Substitutions in a minibinder against an HNH nuclease domain-containing protein

Target, from the HNH nuclease domain-containing protein of Anaeromicropila herbilytica: MDTITLRNDLSVYRKILFNEFEEHTCFYCGKELDHGDIHVDHFIPWSFIKDDNLWNLVLSCPKCNLKKSDRLTPDLFVDNLIERNHMIIEKSAELISPSYQEKKLRLIYYWAKCNGYHDIWTPERKVHTLEKVQ

Starting minibinder, 69 residues: MEELKEELEFLNQVFWAFIDRPGDNEIITVTSPSFTHTFSTDEDNDGDFRALVEANEEVQRLIDELKRQ

Modelled complex:
């Protein structure tokens, strides 16, 4: 119950994810992440998966991390995570467990929904003016 | 009630055994006091997963029925 000595080394994962990409945006809302206000979030909640694998870890802003809590997102974000993991594998394959498969992530997400993770949190979409002067 | 909760935990262990298998070539046979289920890597894995989901839903329904007493 008291876990003072059970600190997860998420700071290492934060550094890895930060250095893997040139652009640093919140996985959920797309807000730029700077000035050290960057959180690491378990996409499939730790309360369910109980593991710290890079393929399940994303960078998020404090607002999204707090609001998501132990909830799942809409399944669109599973597709986004799969694409994110593909990019890591192409650049730095050694960072992702060789046992990781896109199909397995989809099954884990669905199994969580089947086992009490029914409350879906929909991130606020990043509001951008897509109109460019050109 | 405890038997049903134990069955839910068993089905969860089956799920993770299915997920954690090292390749497509493994056959996993899972046995409980009330049934035996075999997962084949050479067959339609979607059917195996659906069977697991249906078993899980049935146990959950039985638990919910007991809670309504």
């Amino acid at each position: 119950m008291d876990t003072i000595t059970l600190r997860n080394d998420l700071s290492v994962y934060r550094k890895i994810l930060f250095n893997e990409f040139e652009e640093h945006t919140c996985f959920y809302c797309g807000k730029e992440l700077d000035h050290g206000d960057i959180h690491v979030d378990h996409f499939i909640p730790w309360s369910f998966i109980k593991d710290d694998n890079l393929w399940n870890l994303v960078l998020s802003c404090p607002k999204c991390n707090l609001k998501k809590s132990d909830r799942l997102t809409p399944d669109l974000f599973v597709d986004n995570l799969i694409e994110r993991n593909h990019m890591i594998i192409e650049k730095s394959a050694e960072l992702i467990s060789p046992s990781y498969q896109e199909k397995k992530l989809r099954l884990i997400y669905y199994w969580a929904k089947c086992n009490g993770y029914h409350d879906i949190w929909t991130p606020e979409r990043k509001v951008h003016t897509l109109e460019k002067v050109q | 009630m405890e038997e049903l909760k134990e069955e839910l935990e068993f089905l969860n262990q089956v799920f993770w055994a299915f997920i954690d298998r090292p390749g497509d070539n493994e056959i996993i046979t899972v046995t409980s006091p009330s049934f035996t289920h075999t997962f084949s890597t050479d067959e339609d894995n979607d059917g195996d997963f659906r069977a697991l989901v249906e078993a899980n839903e049935e146990v959950q329904r039985l638990i919910d029925e007991l809670k309504r007493q």

The site centres on a largely hydrophobic helical surface of the target. From binder helix 1, Phe15, Trp16 and Ile19 together cover target Phe48, Lys104, Leu107, Ile108 and Trp111, while Asn12 hydrogen-bonds to Trp111. From binder helix 2, Phe49, Leu52, Val53 and Asn56 gather around the same tryptophan, with Phe49 also reaching target Leu107 and Tyr110. Every structure, and every gain, loss or neutral effect, is a computational estimate rather than a measurement. Each variant is compared with the parent, the best design at that point.

1. Changing alanine 51 to serine and glutamine 60 to arginine is predicted to make little difference to binding. Position 51 has no lasting contact with the target in either form. On helix 2, Gln60 hydrogen-bonds to the backbone of target Cys114, whereas Arg60 bonds to and rests against target Asn115, possibly an even trade of polar contacts. The parent is retained.

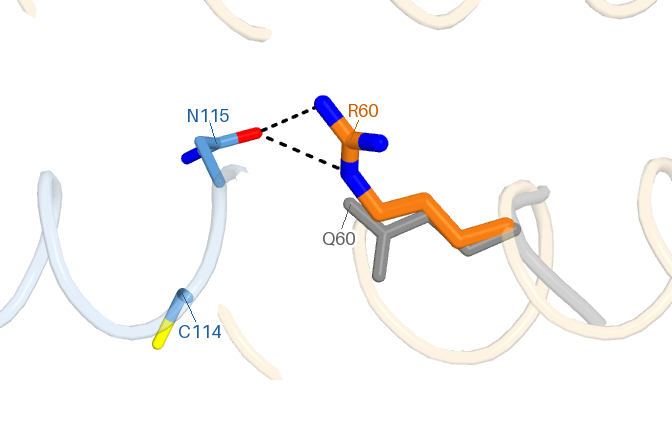
Glutamine 60 (gray, old) to arginine (orange, new), with target Cys114 and Asn115 in blue. These views use one predicted model apiece and draw its polar contacts as dashes; some don't hold up in repeat predictions, and the text doesn't count them.

2. Swapping proline 22 to leucine is expected to give a stronger binder. Pro22, in a loop, makes no steady contact. Leu22 lies against target Lys103 and Lys104 and forms a backbone hydrogen bond to target Gln101, and binder Asn45 gains a hydrogen bond to Lys103. Leucine plausibly suits the aliphatic stems of the lysines while freeing a backbone that proline constrains. This variant becomes the parent.

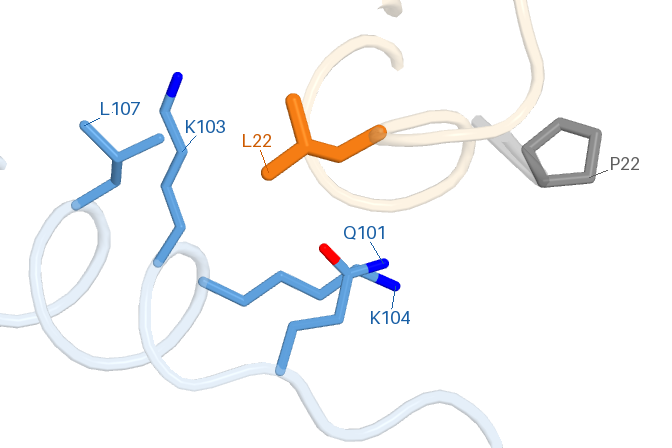
Proline 22 to leucine, with the old binder laid onto the new pose beside target Gln101, Lys103, Lys104 and Leu107.

3. With tryptophan 16 changed to valine and aspartate 46 to glutamine, modelled binding drops sharply. In the parent, Trp16 contacts target Phe48 and Ile108, and Asp46 on helix 2 forms a salt bridge with target Lys103. The variant cannot be placed reliably on the target. Losing the large ring, the negative charge or both could be responsible.

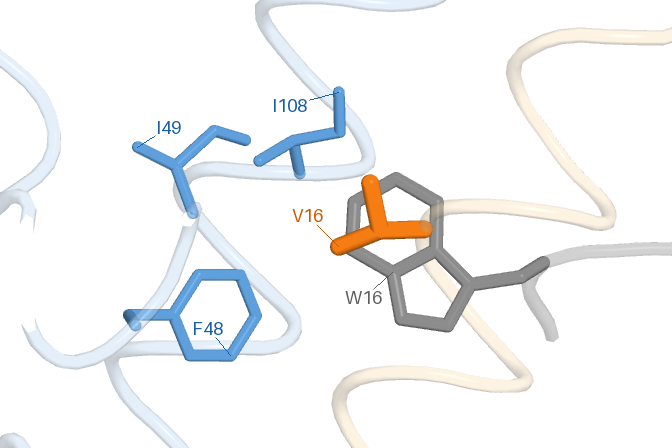
Tryptophan 16 to valine, with target Phe48, Ile49 and Ile108.

4. Changing glutamate 26 to lysine is predicted to make the design bind far worse. Glu26 sits in a loop without persistent target contact, yet the variant has no well-defined bound position. The contacts do not explain this result.

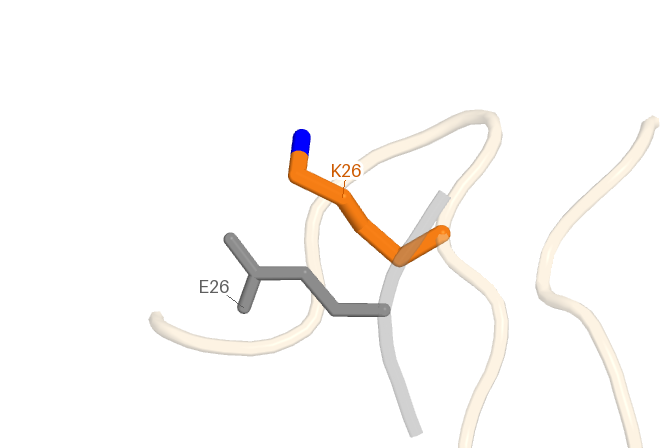
Glutamate 26 to lysine, laid onto the earlier design's pose, with no target residue near enough to draw.

5. Swapping phenylalanine 15 to threonine and phenylalanine 49 to serine leaves a much weaker predicted binder. Both parent rings contact target Leu107 and Trp111, with Phe15 also reaching Ile108 and Phe49 reaching Tyr110. No dependable complex emerges for the variant. Small polar side chains probably cannot cover this hydrophobic surface, although the two effects are not separated here.

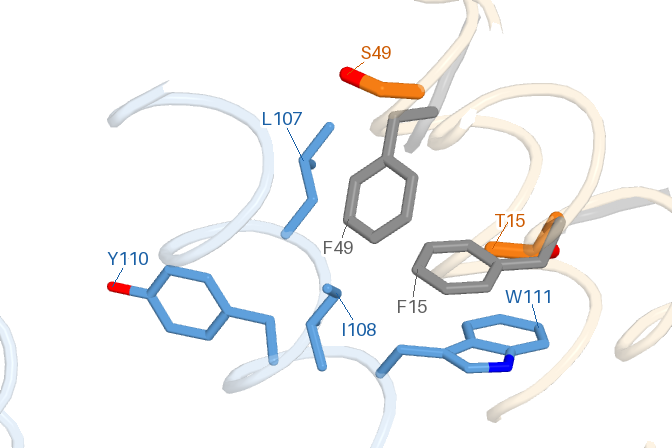
Phenylalanine 15 to threonine and phenylalanine 49 to serine, with target Leu107, Ile108, Tyr110 and Trp111.

6. With leucine 52 changed to methionine, computed binding falls. Either side chain meets target Trp111 from helix 2, and binder Glu43 even gains a backbone hydrogen bond to target Lys103, so the contacts alone do not account for the decline. Branched leucine may fit the indole ring more snugly than flexible methionine.

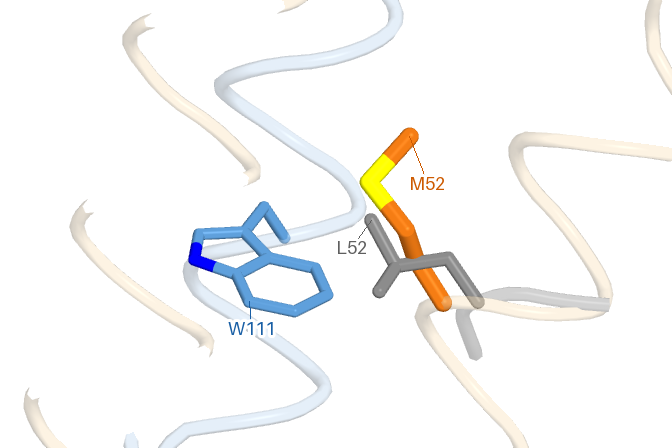
Leucine 52 to methionine, with target Trp111.

7. Changing leucine 22 to glutamine and phenylalanine 49 to arginine makes predicted binding far worse. In the parent, Leu22 rests on target Lys103 and Lys104, and Phe49 on Leu107, Tyr110 and Trp111. The variant's placement is uncertain. Both substitutions put polar groups where nonpolar ones meet the target, and either could cause the loss.

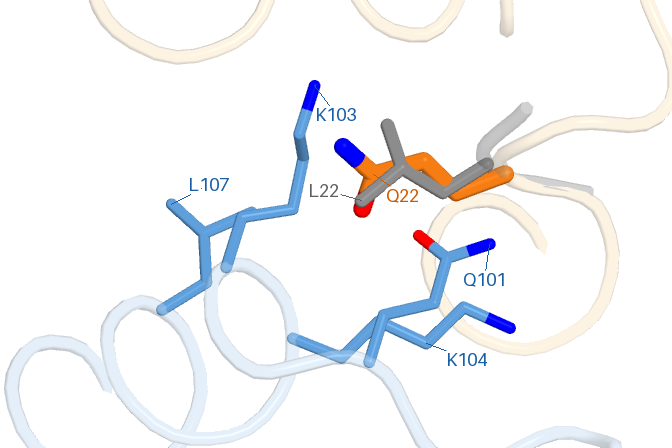
Leucine 22 to glutamine, with target Gln101, Lys103, Lys104 and Leu107.

8. Swapping glutamate 7 to leucine and glutamine 60 to arginine is expected to yield a stronger binder. Position 7, on helix 1, has no steady target contact before or after, while Arg60 again trades the bond to the target Cys114 backbone for bonding and packing with Asn115. Elsewhere, a backbone hydrogen bond from binder Glu43 replaces the Asn45 bond to target Lys103, and binder Phe49 loses touch with target Trp111. Because Arg60 also appears in the neutral variant 1 and Leu7 is not tested alone, neither can take sole credit. Both are carried forward in the new parent.

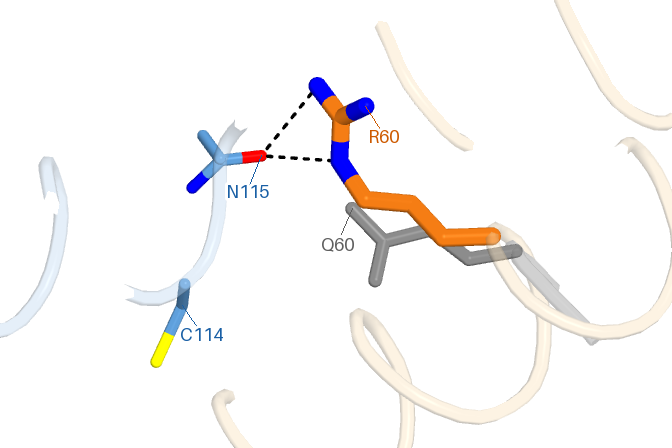
Glutamine 60 to arginine, with target Cys114 and Asn115.

9. With phenylalanine 49 changed to lysine, binding drops in the model. Phe49 spans target Leu107 and Tyr110, whereas Lys49 keeps only Leu107. The lysine stem can apparently supply some nonpolar contact, but not the broad ring face that suits a neighbouring tyrosine.

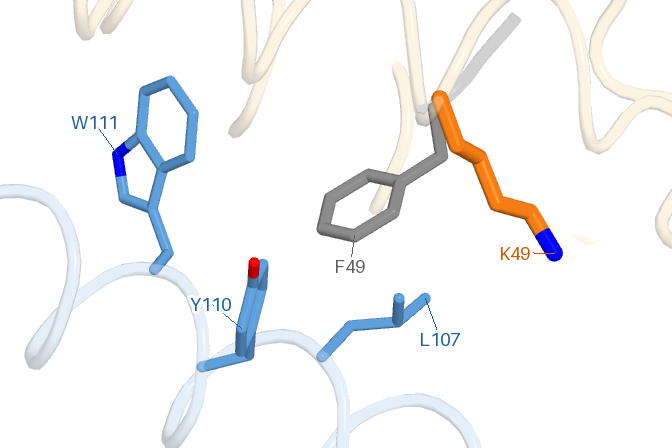
Phenylalanine 49 to lysine, with target Leu107, Tyr110 and Trp111.

10. Changing phenylalanine 15 to lysine and phenylalanine 49 to isoleucine is predicted to make binding much worse. The parent's rings together cover target Leu107, Ile108, Tyr110 and Trp111, and the variant finds no convincing bound arrangement. A charge at position 15 would face hydrophobic residues, a likely penalty, though losing the ring at 49 may contribute.

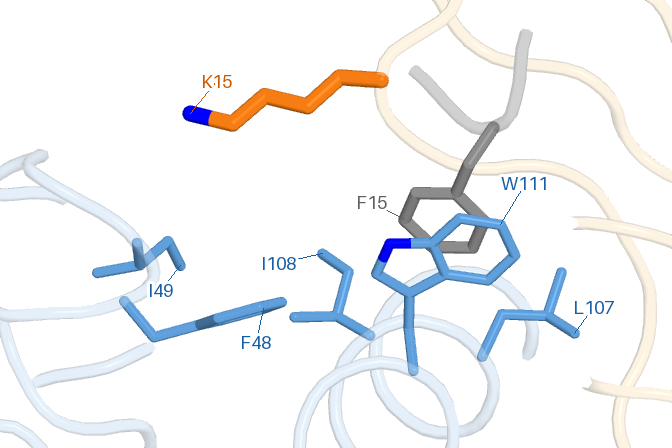
Phenylalanine 15 to lysine, with target Phe48, Ile49, Leu107, Ile108 and Trp111.

11. Swapping asparagine 56 to leucine leaves a weaker binder by computation. Asn56 both leans on target Trp111 and hydrogen-bonds to target Asn115. Leu56 contacts Trp111 and Cys114 but lacks that bond, and binder Arg60 loses its own bond to Asn115. The added packing, including that of binder Asn12 on Trp111, seems not to repay these polar losses.

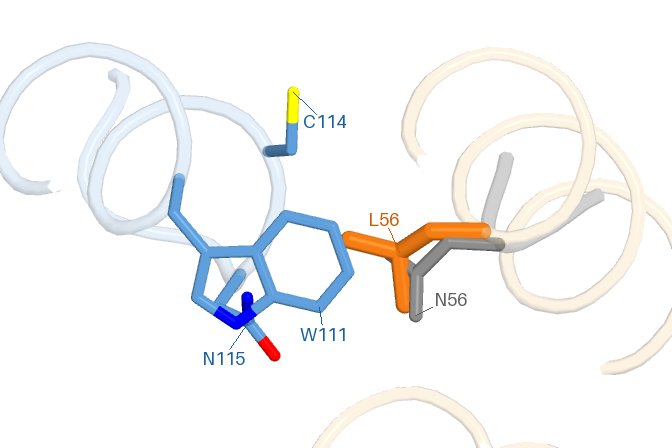
Asparagine 56 to leucine, with target Trp111, Cys114 and Asn115.

12. With leucine 22 returned to proline and arginine 60 to glutamine, modelled binding falls steeply. Pro22 gives up the contacts with target Gln101, Lys103 and Lys104, Gln60 shifts from target Asn115 back to the Cys114 backbone, and binder Glu43 loses its bond to Lys103. Leu7 is still present, so it does not sustain the parent's predicted advantage by itself.

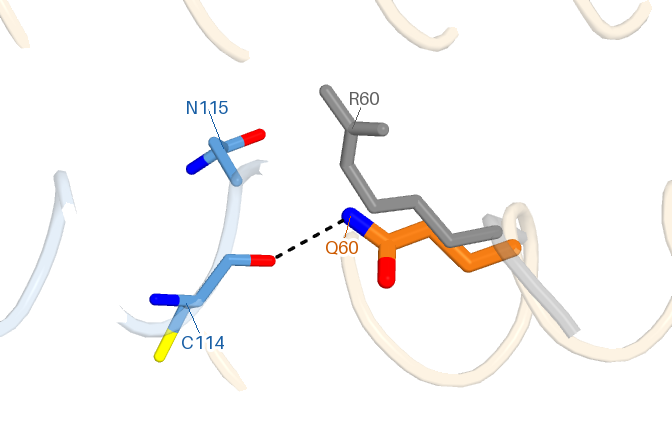
Arginine 60 to glutamine, with target Cys114 and Asn115.

13. Changing phenylalanine 15 to tyrosine and leucine 22 to tyrosine is expected to make the design bind far worse. Tyr15 keeps target Ile108 and Trp111 but loses Leu107. Tyr22 hydrogen-bonds to target Lys103 and lies against it and Leu107, giving up Gln101 and Lys104, and binder Glu43 no longer bonds to Lys103. A hydroxyl in the hydrophobic centre, a bulky ring in the loop or both may disturb the fit.

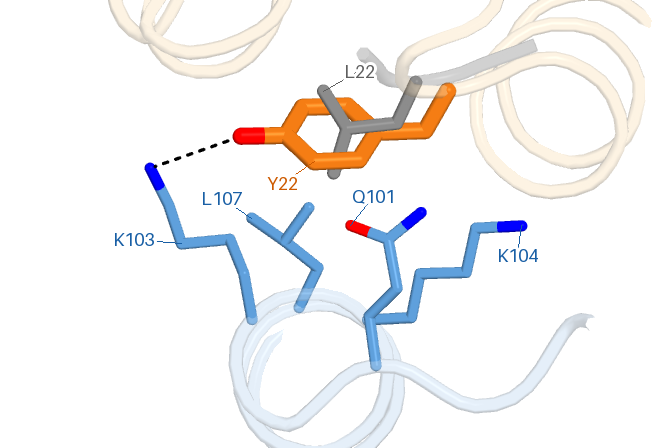
Leucine 22 to tyrosine, with target Gln101, Lys103, Lys104 and Leu107.

14. Swapping leucine 22 to lysine gives a far weaker predicted binder. The variant cannot be positioned with confidence, but in the parent's arrangement Lys22 would sit beside target Lys103 and Lys104, making charge repulsion a plausible cause. Lysine offers the same backbone groups as leucine, which suggests that the side chain matters here beyond the removal of proline.

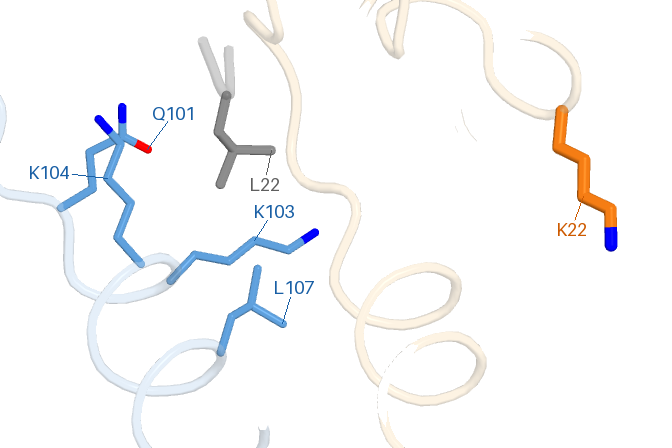
Leucine 22 to lysine, laid onto the earlier design's pose, with target Gln101, Lys103, Lys104 and Leu107.

15. With phenylalanine 15 changed to leucine, computed binding declines. Leu15 retains target Trp111 but no longer reaches Leu107 or Ile108. Binder Trp16 and Phe49 gain contact with Trp111, while Asn12 loses its hydrogen bond to it and Phe49 leaves target Tyr110. Binder Asp46 exchanges its salt bridge with target Lys103 for contact with Leu107. Hydrophobic character alone appears insufficient at position 15 without the reach of the ring.

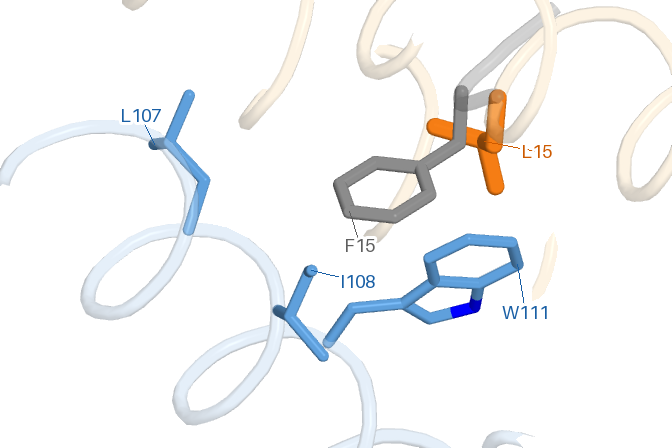
Phenylalanine 15 to leucine, with target Leu107, Ile108 and Trp111.

16. Changing phenylalanine 15 to valine and arginine 60 to histidine makes predicted binding much worse. Val15 keeps only target Trp111, and His60 merely grazes target Cys114 and Asn115, without the arginine's hydrogen bond. Binder Ile19 and Asn56 lose their bonds to target Lys104 and Asn115, respectively, and binder Leu52 parts from Trp111. Together, the shorter side chains seem to loosen both helices from the site.

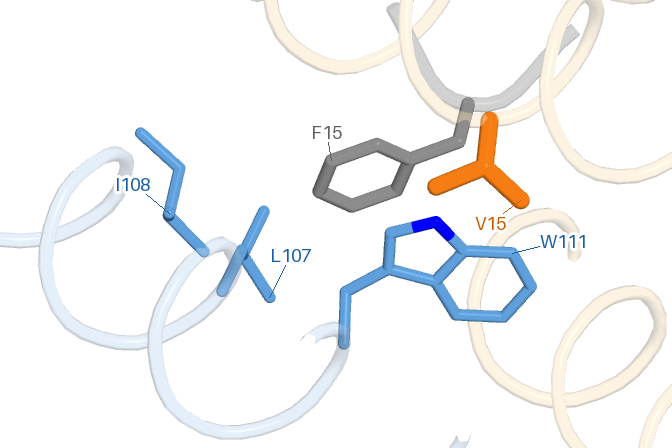
Phenylalanine 15 to valine, with target Leu107, Ile108 and Trp111.

17. Swapping leucine 11 to tryptophan is expected to leave an about equally good binder. Either residue only brushes target Trp111 from helix 1, so the larger ring apparently finds no additional surface to cover. The parent is retained.

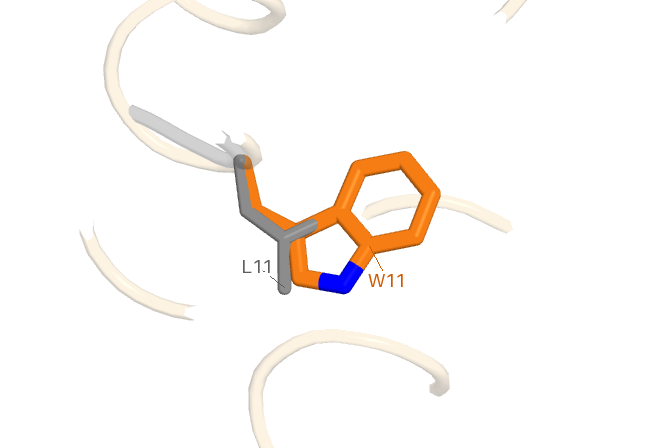
Leucine 11 to tryptophan, with no target residue near enough to draw.

The best design overall is variant 8, which carries glutamate 7 to leucine, proline 22 to leucine and glutamine 60 to arginine. It is predicted to bind far better than the starting design, and its interface is modelled with confidence.

Final minibinder: MEELKELLEFLNQVFWAFIDRLGDNEIITVTSPSFTHTFSTDEDNDGDFRALVEANEEVRRLIDELKRQ

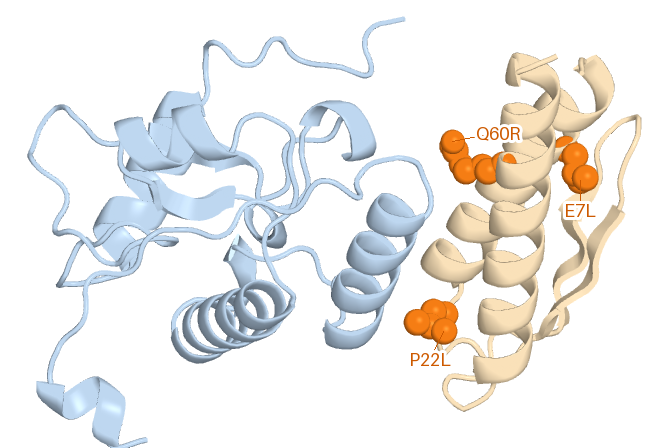
The final complex, with the target in pale blue, the binder in pale orange and side chains that differ from the start as orange spheres.

The predictions favor a binder that covers target Leu107, Ile108, Tyr110 and Trp111 with closely fitted hydrophobic side chains. Single substitutions support phenylalanine over leucine at binder position 15, phenylalanine over lysine at 49, and leucine over methionine at 52. Binder Trp16, Ile19 and Val53 complete this surface, although none is tested alone.

Around that centre, the predictions favor leucine at binder position 22, against target Lys103 and Lys104, and hydrogen-bonding side chains facing target Asn115: asparagine at 56 and, on less direct evidence, arginine at 60. Binder Asn12 bonds to target Trp111, and Asp46 supplies a negative partner for Lys103. The changes to avoid are smaller or charged replacements for the central aromatic residues, a nonpolar replacement for Asn56, and lysine at loop position 22 or 26, even though the latter has no steady contact with the target.